# Designing a minibinder for a DUF1844 helical surface

How does a small protein grip a surface that is oily and charged at once? On this DUF1844 domain-containing protein from Actinomycetota, helices present leucine, isoleucine and alanine right beside glutamate, arginine and asparagine. A binder has to cover the hydrocarbon without cutting the polar groups off from water or a suitable partner.

The target sequence: MSETNEQITDLADVPAVEIVARYSIELLNVAAVHCGLAENGREADLDEARKLINAVAGLITGAAAYMGDQHARILRNALREVQLAFREASPIKDAPGEGPGEKFTGPVN

The starting 67-residue minibinder: MDFFERVLMKEIENNPKYKELYEIVKKLIENGEDDKVFELMSKFKDDPESYMLLFLLYFVLQEQADQ

Predicted starting complex, target first:
């Protein structure tokens, strides 16, 4: 990709928790866009949001087993917020426990 | 501002230690001293909460600088 760089050129040299955090952030940001949270007024796509939230919830849940709940707290807070944004954007709400990611997190309030 | 940036900023505003680390990392990135952020992170290897926060701050603030 870039010639400048830099010091880290092999992802295998990056600690696993940083790899997971980076991809979790990217998935959360795209899921939020599909929940209608983009600043540019992009149209929501709740089918895509559901897929992404389910995937990232699994990823964050798996990573918590290695990092502990305290270390993953910020990522889990972001996941909860996007789950709530999905609910707010849905014209018909999922039953508790049936929303995206809730297999991993439990029902969101 | 990205969705995750908003979440992270709320965490920082509610925690004085986090706010202190945010200001340090922000200054380093504004001065182009990214290597010093990694040096700071290495000092927190025994404090995983602070280590993870510094990583998240670097990732988010580096992206703002590229925008």
């Amino acid at each position: 990709m870039s010639e400048t760089n830099e010091q880290i050129t092999d992802l295998a040299d990056v600690p696993a928790v940083e790899i997971v955090a980076r991809y979790s952030i990217e998935l959360l940001n795209v899921a939020a866009v599909h929940c209608g949270l983009a600043e540019n007024g992009r149209e929501a796509d709740l089918d895509e949001a559901r897929k992404l939230i389910n995937a990232v919830a699994g990823l964050i849940t798996g990573a918590a087993a290695y990092m502990g709940d305290q270390h993953a707290r910020i990522l889990r807070n972001a996941l909860r917020e996007v789950q709530l944004a999905f609910r707010e954007a849905s014209p018909i709400k999922d039953a508790p426990g049936e929303g995206p990611g809730e297999k991993f997190t439990g029902p969101v309030n | 501002m990205d969705f995750f940036e908003r979440v992270l900023m709320k965490e920082i505003e509610n925690n004085p230690k986090y706010k202190e680390l945010y200001e340090i990392v922000k200054k380093l990135i504004e001065n182009g001293e990214d290597d010093k952020v990694f040096e700071l992170m290495s000092k927190f290897k025994d404090d995983p909460e602070s280590y993870m926060l510094l990583f998240l701050l670097y990732f988010v603030l580096q992206e703002q600088a590229d925008q």

The binder meets the target mainly through its first and fourth helices. Each mutant is made from the current lead, initially this starting design, and compared with it. All structures and binding effects here are computed, and would take experiments to confirm.

## 1. V to N at position 7

Changing V to N at position 7, in the binder's first helix, is expected to make little difference. Valine rests against target A78. Asparagine keeps that contact and also reaches E81, while binder K10 loses its salt bridge to that same glutamate. The gain and loss may cancel, and the starting design remains the current lead.

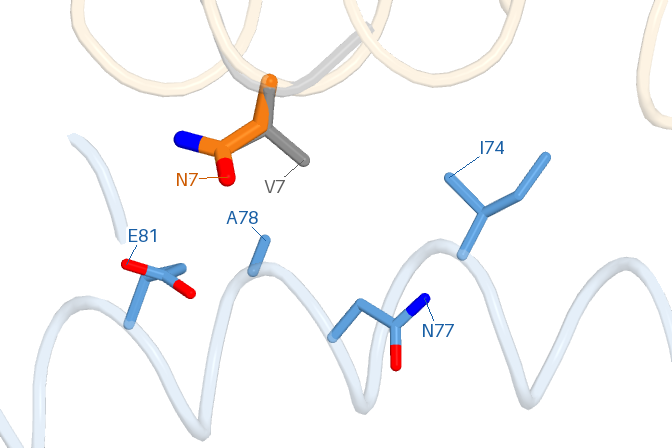
V to N at position 7 near target I74, N77, A78 and E81, with the old side chain gray, the new one orange and target residues blue. Here and below, any dashes link polar atoms that lie close in one sampled model; some don't hold up in repeat predictions, and the text doesn't count them.

## 2. P to K at position 48

No real change in binding is predicted for P to K at position 48, in the fourth helix. Proline only grazes target H71, whereas lysine lies against it and adds a hydrogen bond involving the backbone. The closer contact brings no clear benefit, so proline stays.

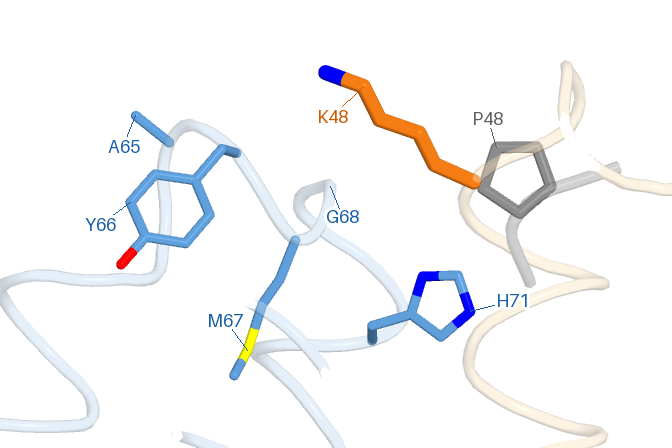
P to K at position 48, with target M67, G68 and H71.

## 3. F to M at position 3, Y to V at position 51

Together, F to M at position 3 and Y to V at position 51 are expected to hurt. In the first helix, binder F3 spreads across target L28, A32, L37, A78, E81 and V82. In the fourth, binder Y51 hydrogen-bonds to target E18. The mutant yields no reliable bound structure, and the blame cannot be divided between the two lost rings. Both mutations are dropped.

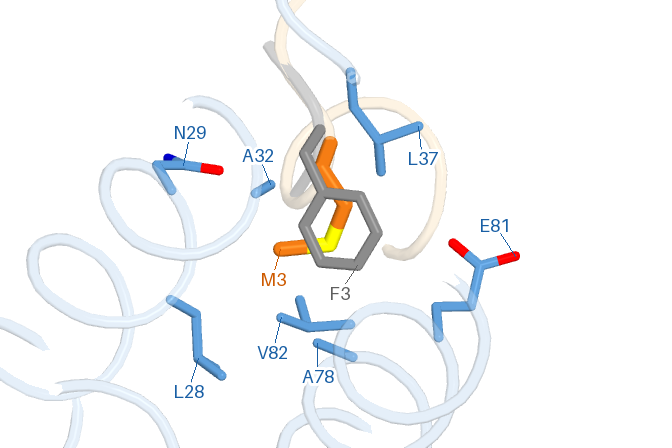
F to M at position 3, with target L28, A32, L37 and V82.

## 4. M to R at position 1, E to W at position 11

Pairing M to R at position 1 with E to W at position 11 is expected to hurt badly. The binder's terminal methionine only brushes target E39, but its E11 forms a salt bridge with target R73 and a hydrogen bond with N77. Tryptophan is bulky and cannot supply that charge. This is a plausible cause, but two mutations and an uncertain binding position leave it unproven. Neither is kept.

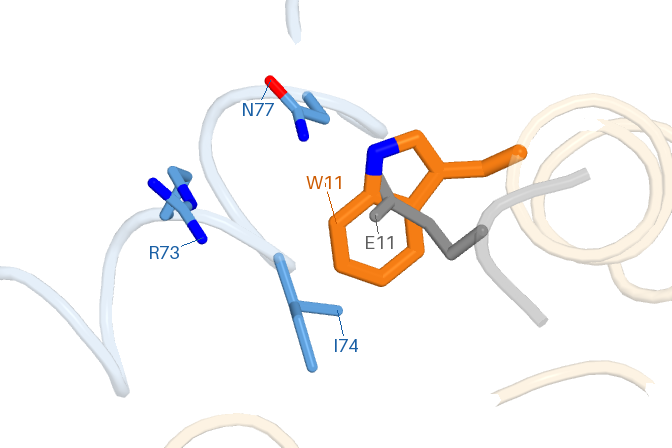
E to W at position 11, with target R73, I74 and N77.

## 5. F to Y at position 4

F to Y at position 4 is expected to hurt. This first-helix phenylalanine sits among target I25, I74, L75 and A78, with a backbone hydrogen bond to N29. The mutant has no dependable placement on the target, but tyrosine's added hydroxyl may suit such oily surroundings poorly. The current lead stands.

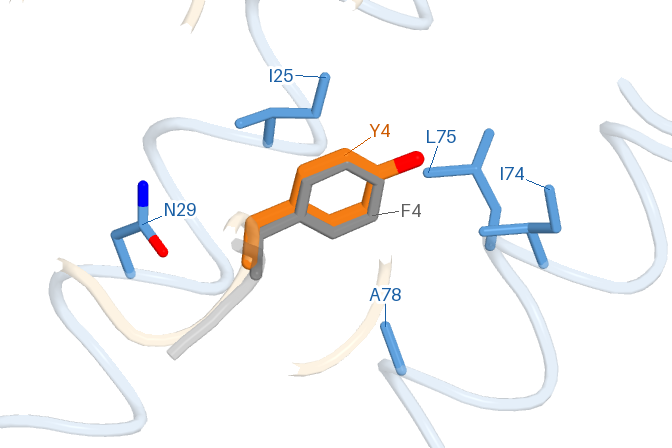
F to Y at position 4, with target I25, N29, I74, L75 and A78.

## 6. E to L at position 11

Predicted binding weakens with E to L at position 11. Leucine still touches target I74, but gives up the salt bridge to R73 and the hydrogen bond to N77. Binder L53 and L56 pick up contacts with target I74 and I25, respectively, while binder L8 leaves I74. That reshuffled packing apparently cannot repay the polar losses, so glutamate stays.

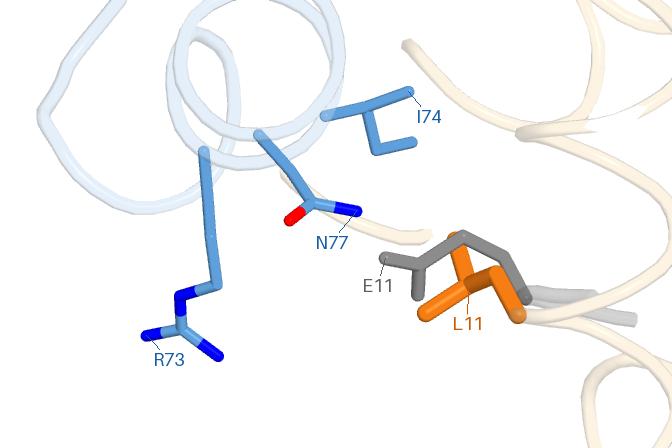
E to L at position 11, with target R73, I74 and N77.

## 7. Y to N at position 51

Y to N at position 51 is expected to neither help nor hurt. Tyrosine's packing and hydrogen bond with target E18 disappear, and the shorter asparagine finds no lasting partner. Binder M52 also leaves target V17. These contacts seem dispensable, perhaps because water serves the glutamate about as well as tyrosine does. The current lead is unchanged.

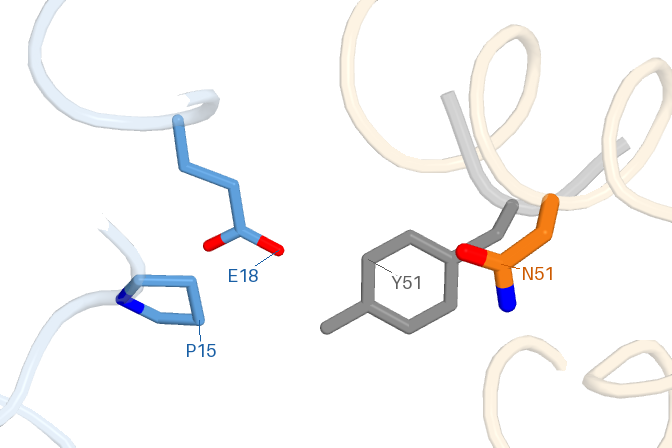
Y to N at position 51, with target P15 and E18.

## 8. F to I at position 3

On its own, F to I at position 3 is expected to hurt. The phenylalanine spans a broad patch from target L28 and L37 to A78 and V82, while the mutant gives no trustworthy bound arrangement. Isoleucine is also hydrophobic, so the likely problem is its shorter, branched shape. Phenylalanine is retained.

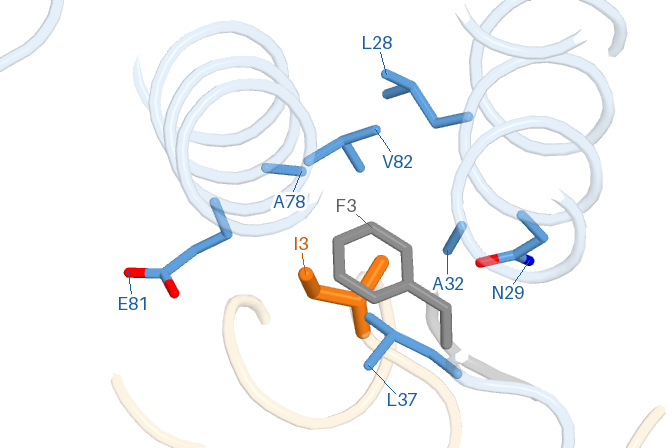
F to I at position 3, with target L28, A32, L37, A78 and V82.

## 9. D to S at position 2

The prediction hardly moves for D to S at position 2, in the binder's opening loop. Aspartate lies against target N29 and hydrogen-bonds to it, while serine makes only glancing contact. That bond appears to contribute little, and the mutation is not carried forward.

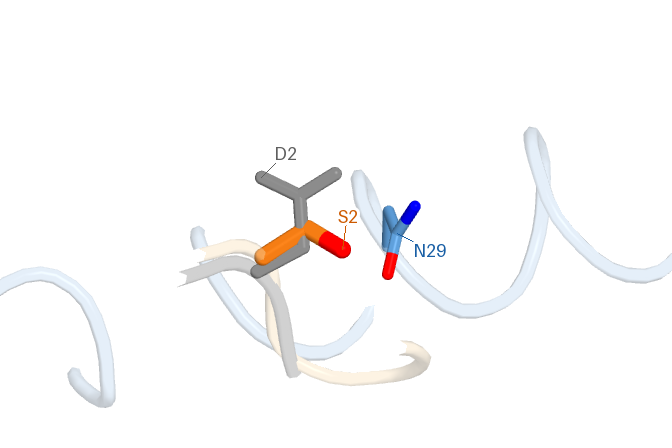
D to S at position 2, with target N29.

## 10. V to F at position 7

V to F at position 7 is expected to help. Where valine meets only target A78, the ring extends over I74, N77, A78 and E81. Binder F4, L8 and E11 lose touch with target I74 as binder L53 gains it. Binder P48 also meets target Q70, and binder R6 hydrogen-bonds to the backbone of target L37.

An alanine on a helix leaves room above it, and the ring probably fills that space more fully than valine or asparagine. This mutant becomes the current lead.

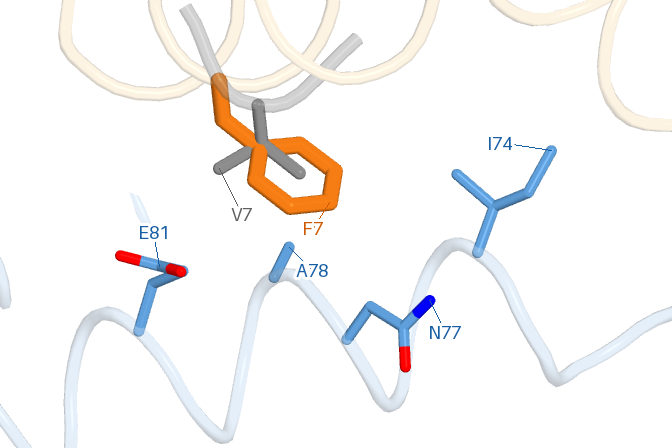
V to F at position 7, with target I74, N77, A78 and E81.

## 11. F to W at position 3

With F to W at position 3, expected binding stays about level. Tryptophan keeps target A32, A78, E81 and V82, trades L28 for L37, and has a backbone hydrogen bond to N29. Binder F7 loses target I74, and binder M1 loses its backbone hydrogen bond to target E39. The patch seems to accept a larger ring without rewarding it, so F3 stays.

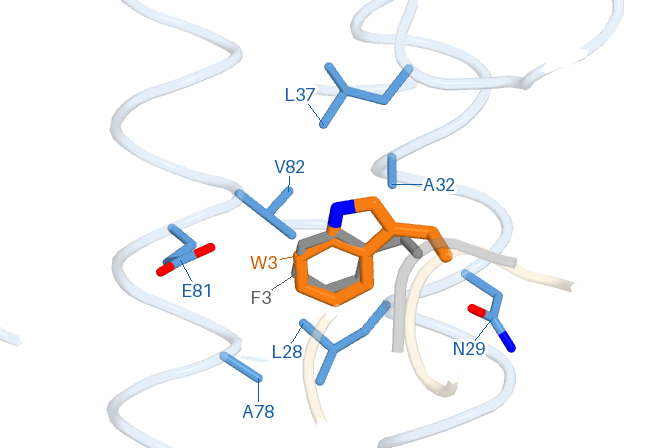
F to W at position 3, with target L28, N29, A32, L37 and V82.

## 12. F to I at position 59

In the fourth helix, F to I at position 59 is expected to help. Both side chains lie against target R22 and I25, so the contacts alone do not explain the gain. The smaller isoleucine may fit more comfortably beside I25 and the arginine's hydrocarbon stem. The current lead now carries F7 and I59.

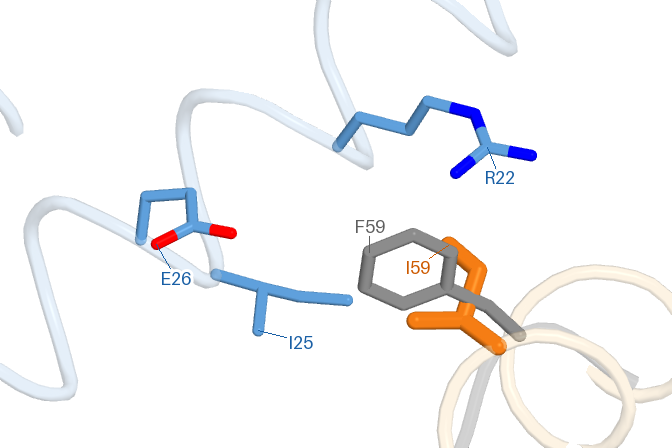
F to I at position 59, with target R22, I25 and E26.

## 13. F to Y at position 4

In this background, F to Y at position 4 is expected to hurt severely. Tyrosine keeps the contacts with target I25, L75 and A78, and the backbone bond to N29. Binder F3 loses its own backbone bond to N29, while binder Y18 gains a hydrogen bond to target R73. Such modest shifts hardly explain the drop, and the cost of burying a hydroxyl is a likelier cause. The mutant is discarded.

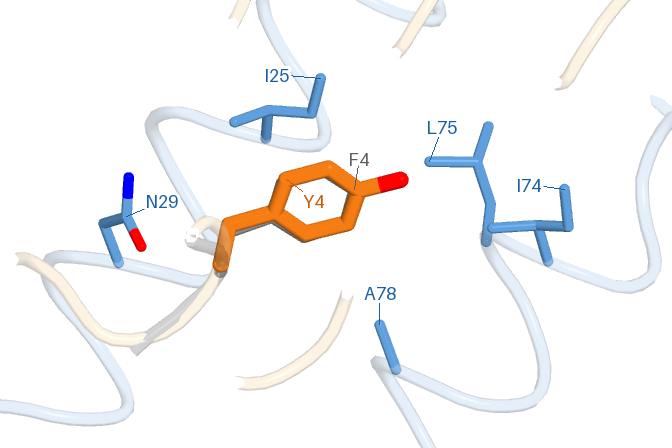
F to Y at position 4, with target I25, N29, L75 and A78.

## 14. F to M at position 7, Y to F at position 51

The combination of F to M at position 7 and Y to F at position 51 is expected to hurt. Methionine keeps target N77, A78 and E81 but misses I74. Binder F51, lacking a hydroxyl, loses the bond to target E18 and only skims H71. A salt bridge from binder E11 to target R73 appears as the one from binder K10 to target E81 goes. Position 51's earlier tolerance casts suspicion on position 7, though this mutant cannot separate them. Neither mutation survives.

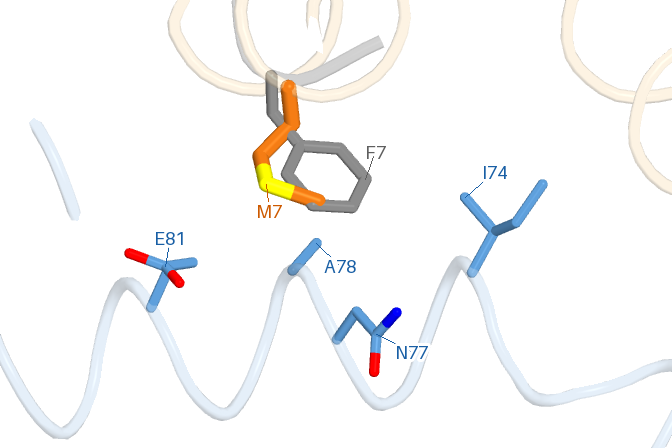
F to M at position 7, with target I74, N77, A78 and E81.

## 15. N to A at position 31, F to I at position 55

Making N to A at position 31 along with F to I at position 55 is expected to help. Position 31, in the second helix, has no sustained target contact either way. In the fourth helix, isoleucine lies on target V17 and E18, where phenylalanine covered E18 and A21. Binder Y51 trades its bond to target E18 for packing on V17, binder F4 reaches target L28, and binder Y18 hydrogen-bonds to target R73.

Isoleucine may fit better, alanine may steady its helix, or both. The two mutations enter the current lead together.

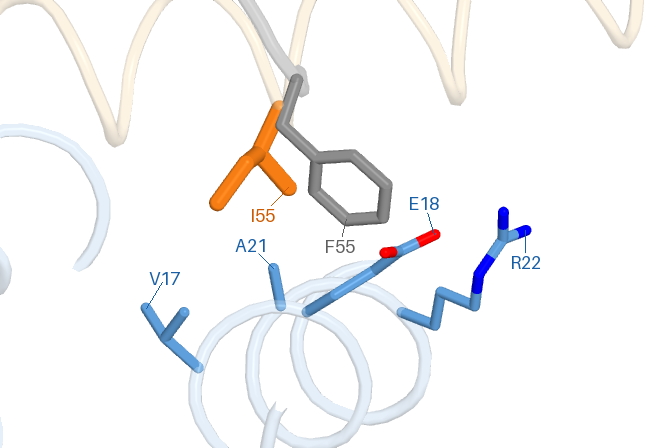
F to I at position 55, with target V17, E18, A21 and R22.

## 16. F to T at position 4, K to Y at position 10

A large loss in predicted binding follows F to T at position 4 with K to Y at position 10. Threonine keeps target I25 and adds a hydrogen bond to N29, but cannot reach L28, L75 or A78. Further along the first helix, tyrosine forfeits lysine's salt bridge to target E81 and finds no stable replacement. Both losses could matter, and the pair is set aside.

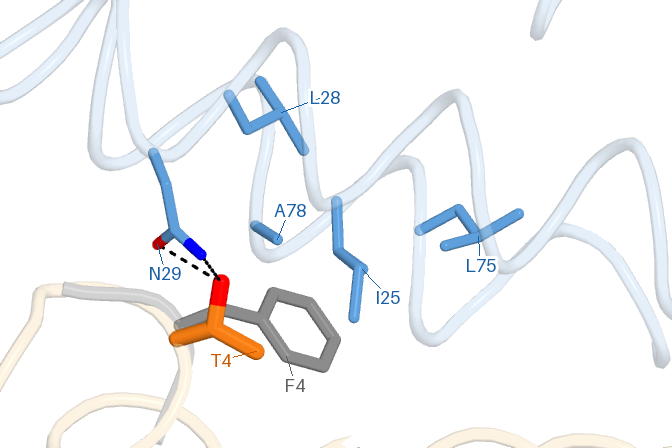
F to T at position 4, with target I25, L28, N29, L75 and A78.

## 17. F to L at position 4

F to L at position 4 is expected to hurt a great deal. Leucine touches only target I25, losing L28, L75, A78 and the backbone bond to N29. Binder D2 also leaves N29 and ends up near target E39, a like charge. Hydrophobicity alone seems insufficient here, and the ring may hold the start of the binder in place. F4 remains.

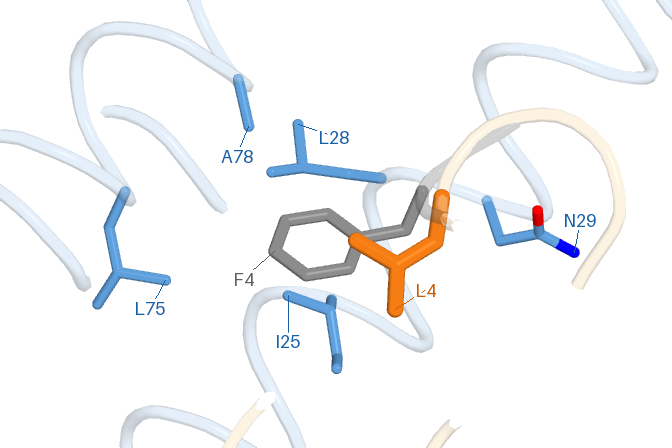
F to L at position 4, with target I25, L28, N29, L75 and A78.

## 18. F to I at position 3

Applied to the current lead, F to I at position 3 is expected to hurt sharply. Isoleucine keeps target A32 and shifts toward V33 and L37, abandoning L28, A78, E81 and V82. New backbone bonds form with target N29, but binder D2 loses its hold there. Only the aromatic side chains seem to bridge both sides of this patch, and the mutant is passed over.

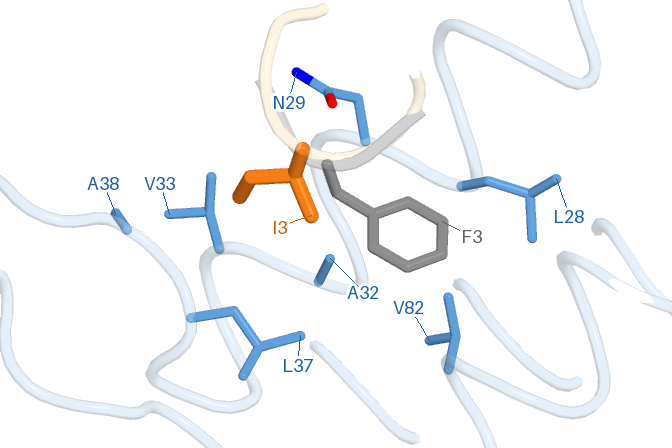
F to I at position 3, with target L28, A32, V33, L37 and V82.

## 19. D to A at position 2, F to Y at position 4

Much weaker binding is expected from D to A at position 2 combined with F to Y at position 4. Alanine loses the hydrogen bond to target N29, and binder Y18 leaves target I74, yet the new tyrosine keeps all of phenylalanine's contacts. Serine was tolerated at position 2, while tyrosine alone was predicted to hurt at position 4, making the hydroxyl the stronger suspect. The current lead holds.

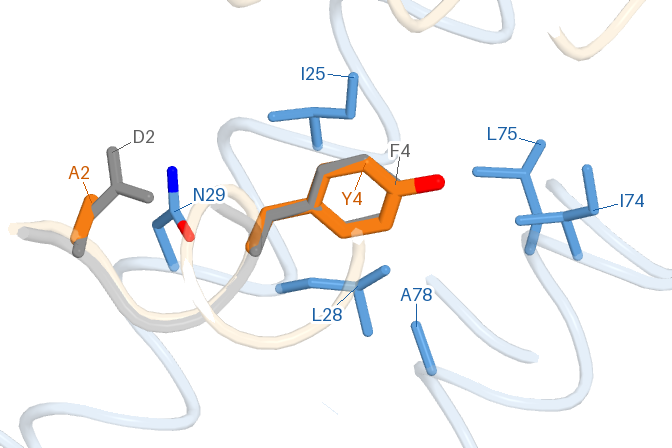
D to A at position 2 and F to Y at position 4, with target I25, L28, N29, L75 and A78.

## What this target wants

The best design overall is mutant 15, predicted to bind far better than the start through a confidently modelled interface. It carries V to F at position 7, N to A at position 31, and F to I at positions 55 and 59.

Its sequence: MDFFERFLMKEIENNPKYKELYEIVKKLIEAGEDDKVFELMSKFKDDPESYMLLILLYIVLQEQADQ

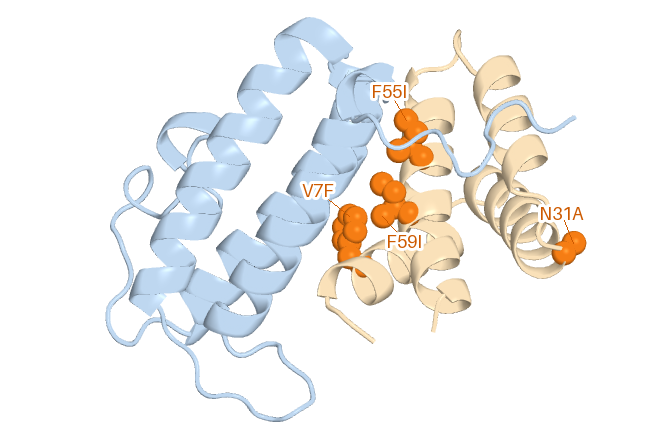
The final complex, with the target pale blue, the binder pale orange and side chains that differ from the start as orange spheres.

The predictions favor an aromatic cluster on the binder's first helix, gathered around target A78. Position 3 needs a broad ring, F or W, to reach from target A32 to V82. Position 4 is the strictest of those tested, preferring phenylalanine against target I25, L28 and L75. Position 7 does best with phenylalanine over target I74, N77 and E81.

On the fourth helix, the predictions lean toward aliphatic side chains: isoleucine at 59 against target R22 and I25 and, less certainly, at 55 against V17 and E18. Binder M52, L53 and L56 add packing but were never varied. At the polar edge, glutamate at 11 is favored opposite target R73. Binder K10 pairs with target E81, though its value was not isolated, and positions 2, 48 and 51 show some latitude.

The changes to avoid, by these predictions, are a hydroxyl or a smaller side chain at position 4, isoleucine in place of the ring at position 3, and a hydrophobic replacement for the charge at position 11.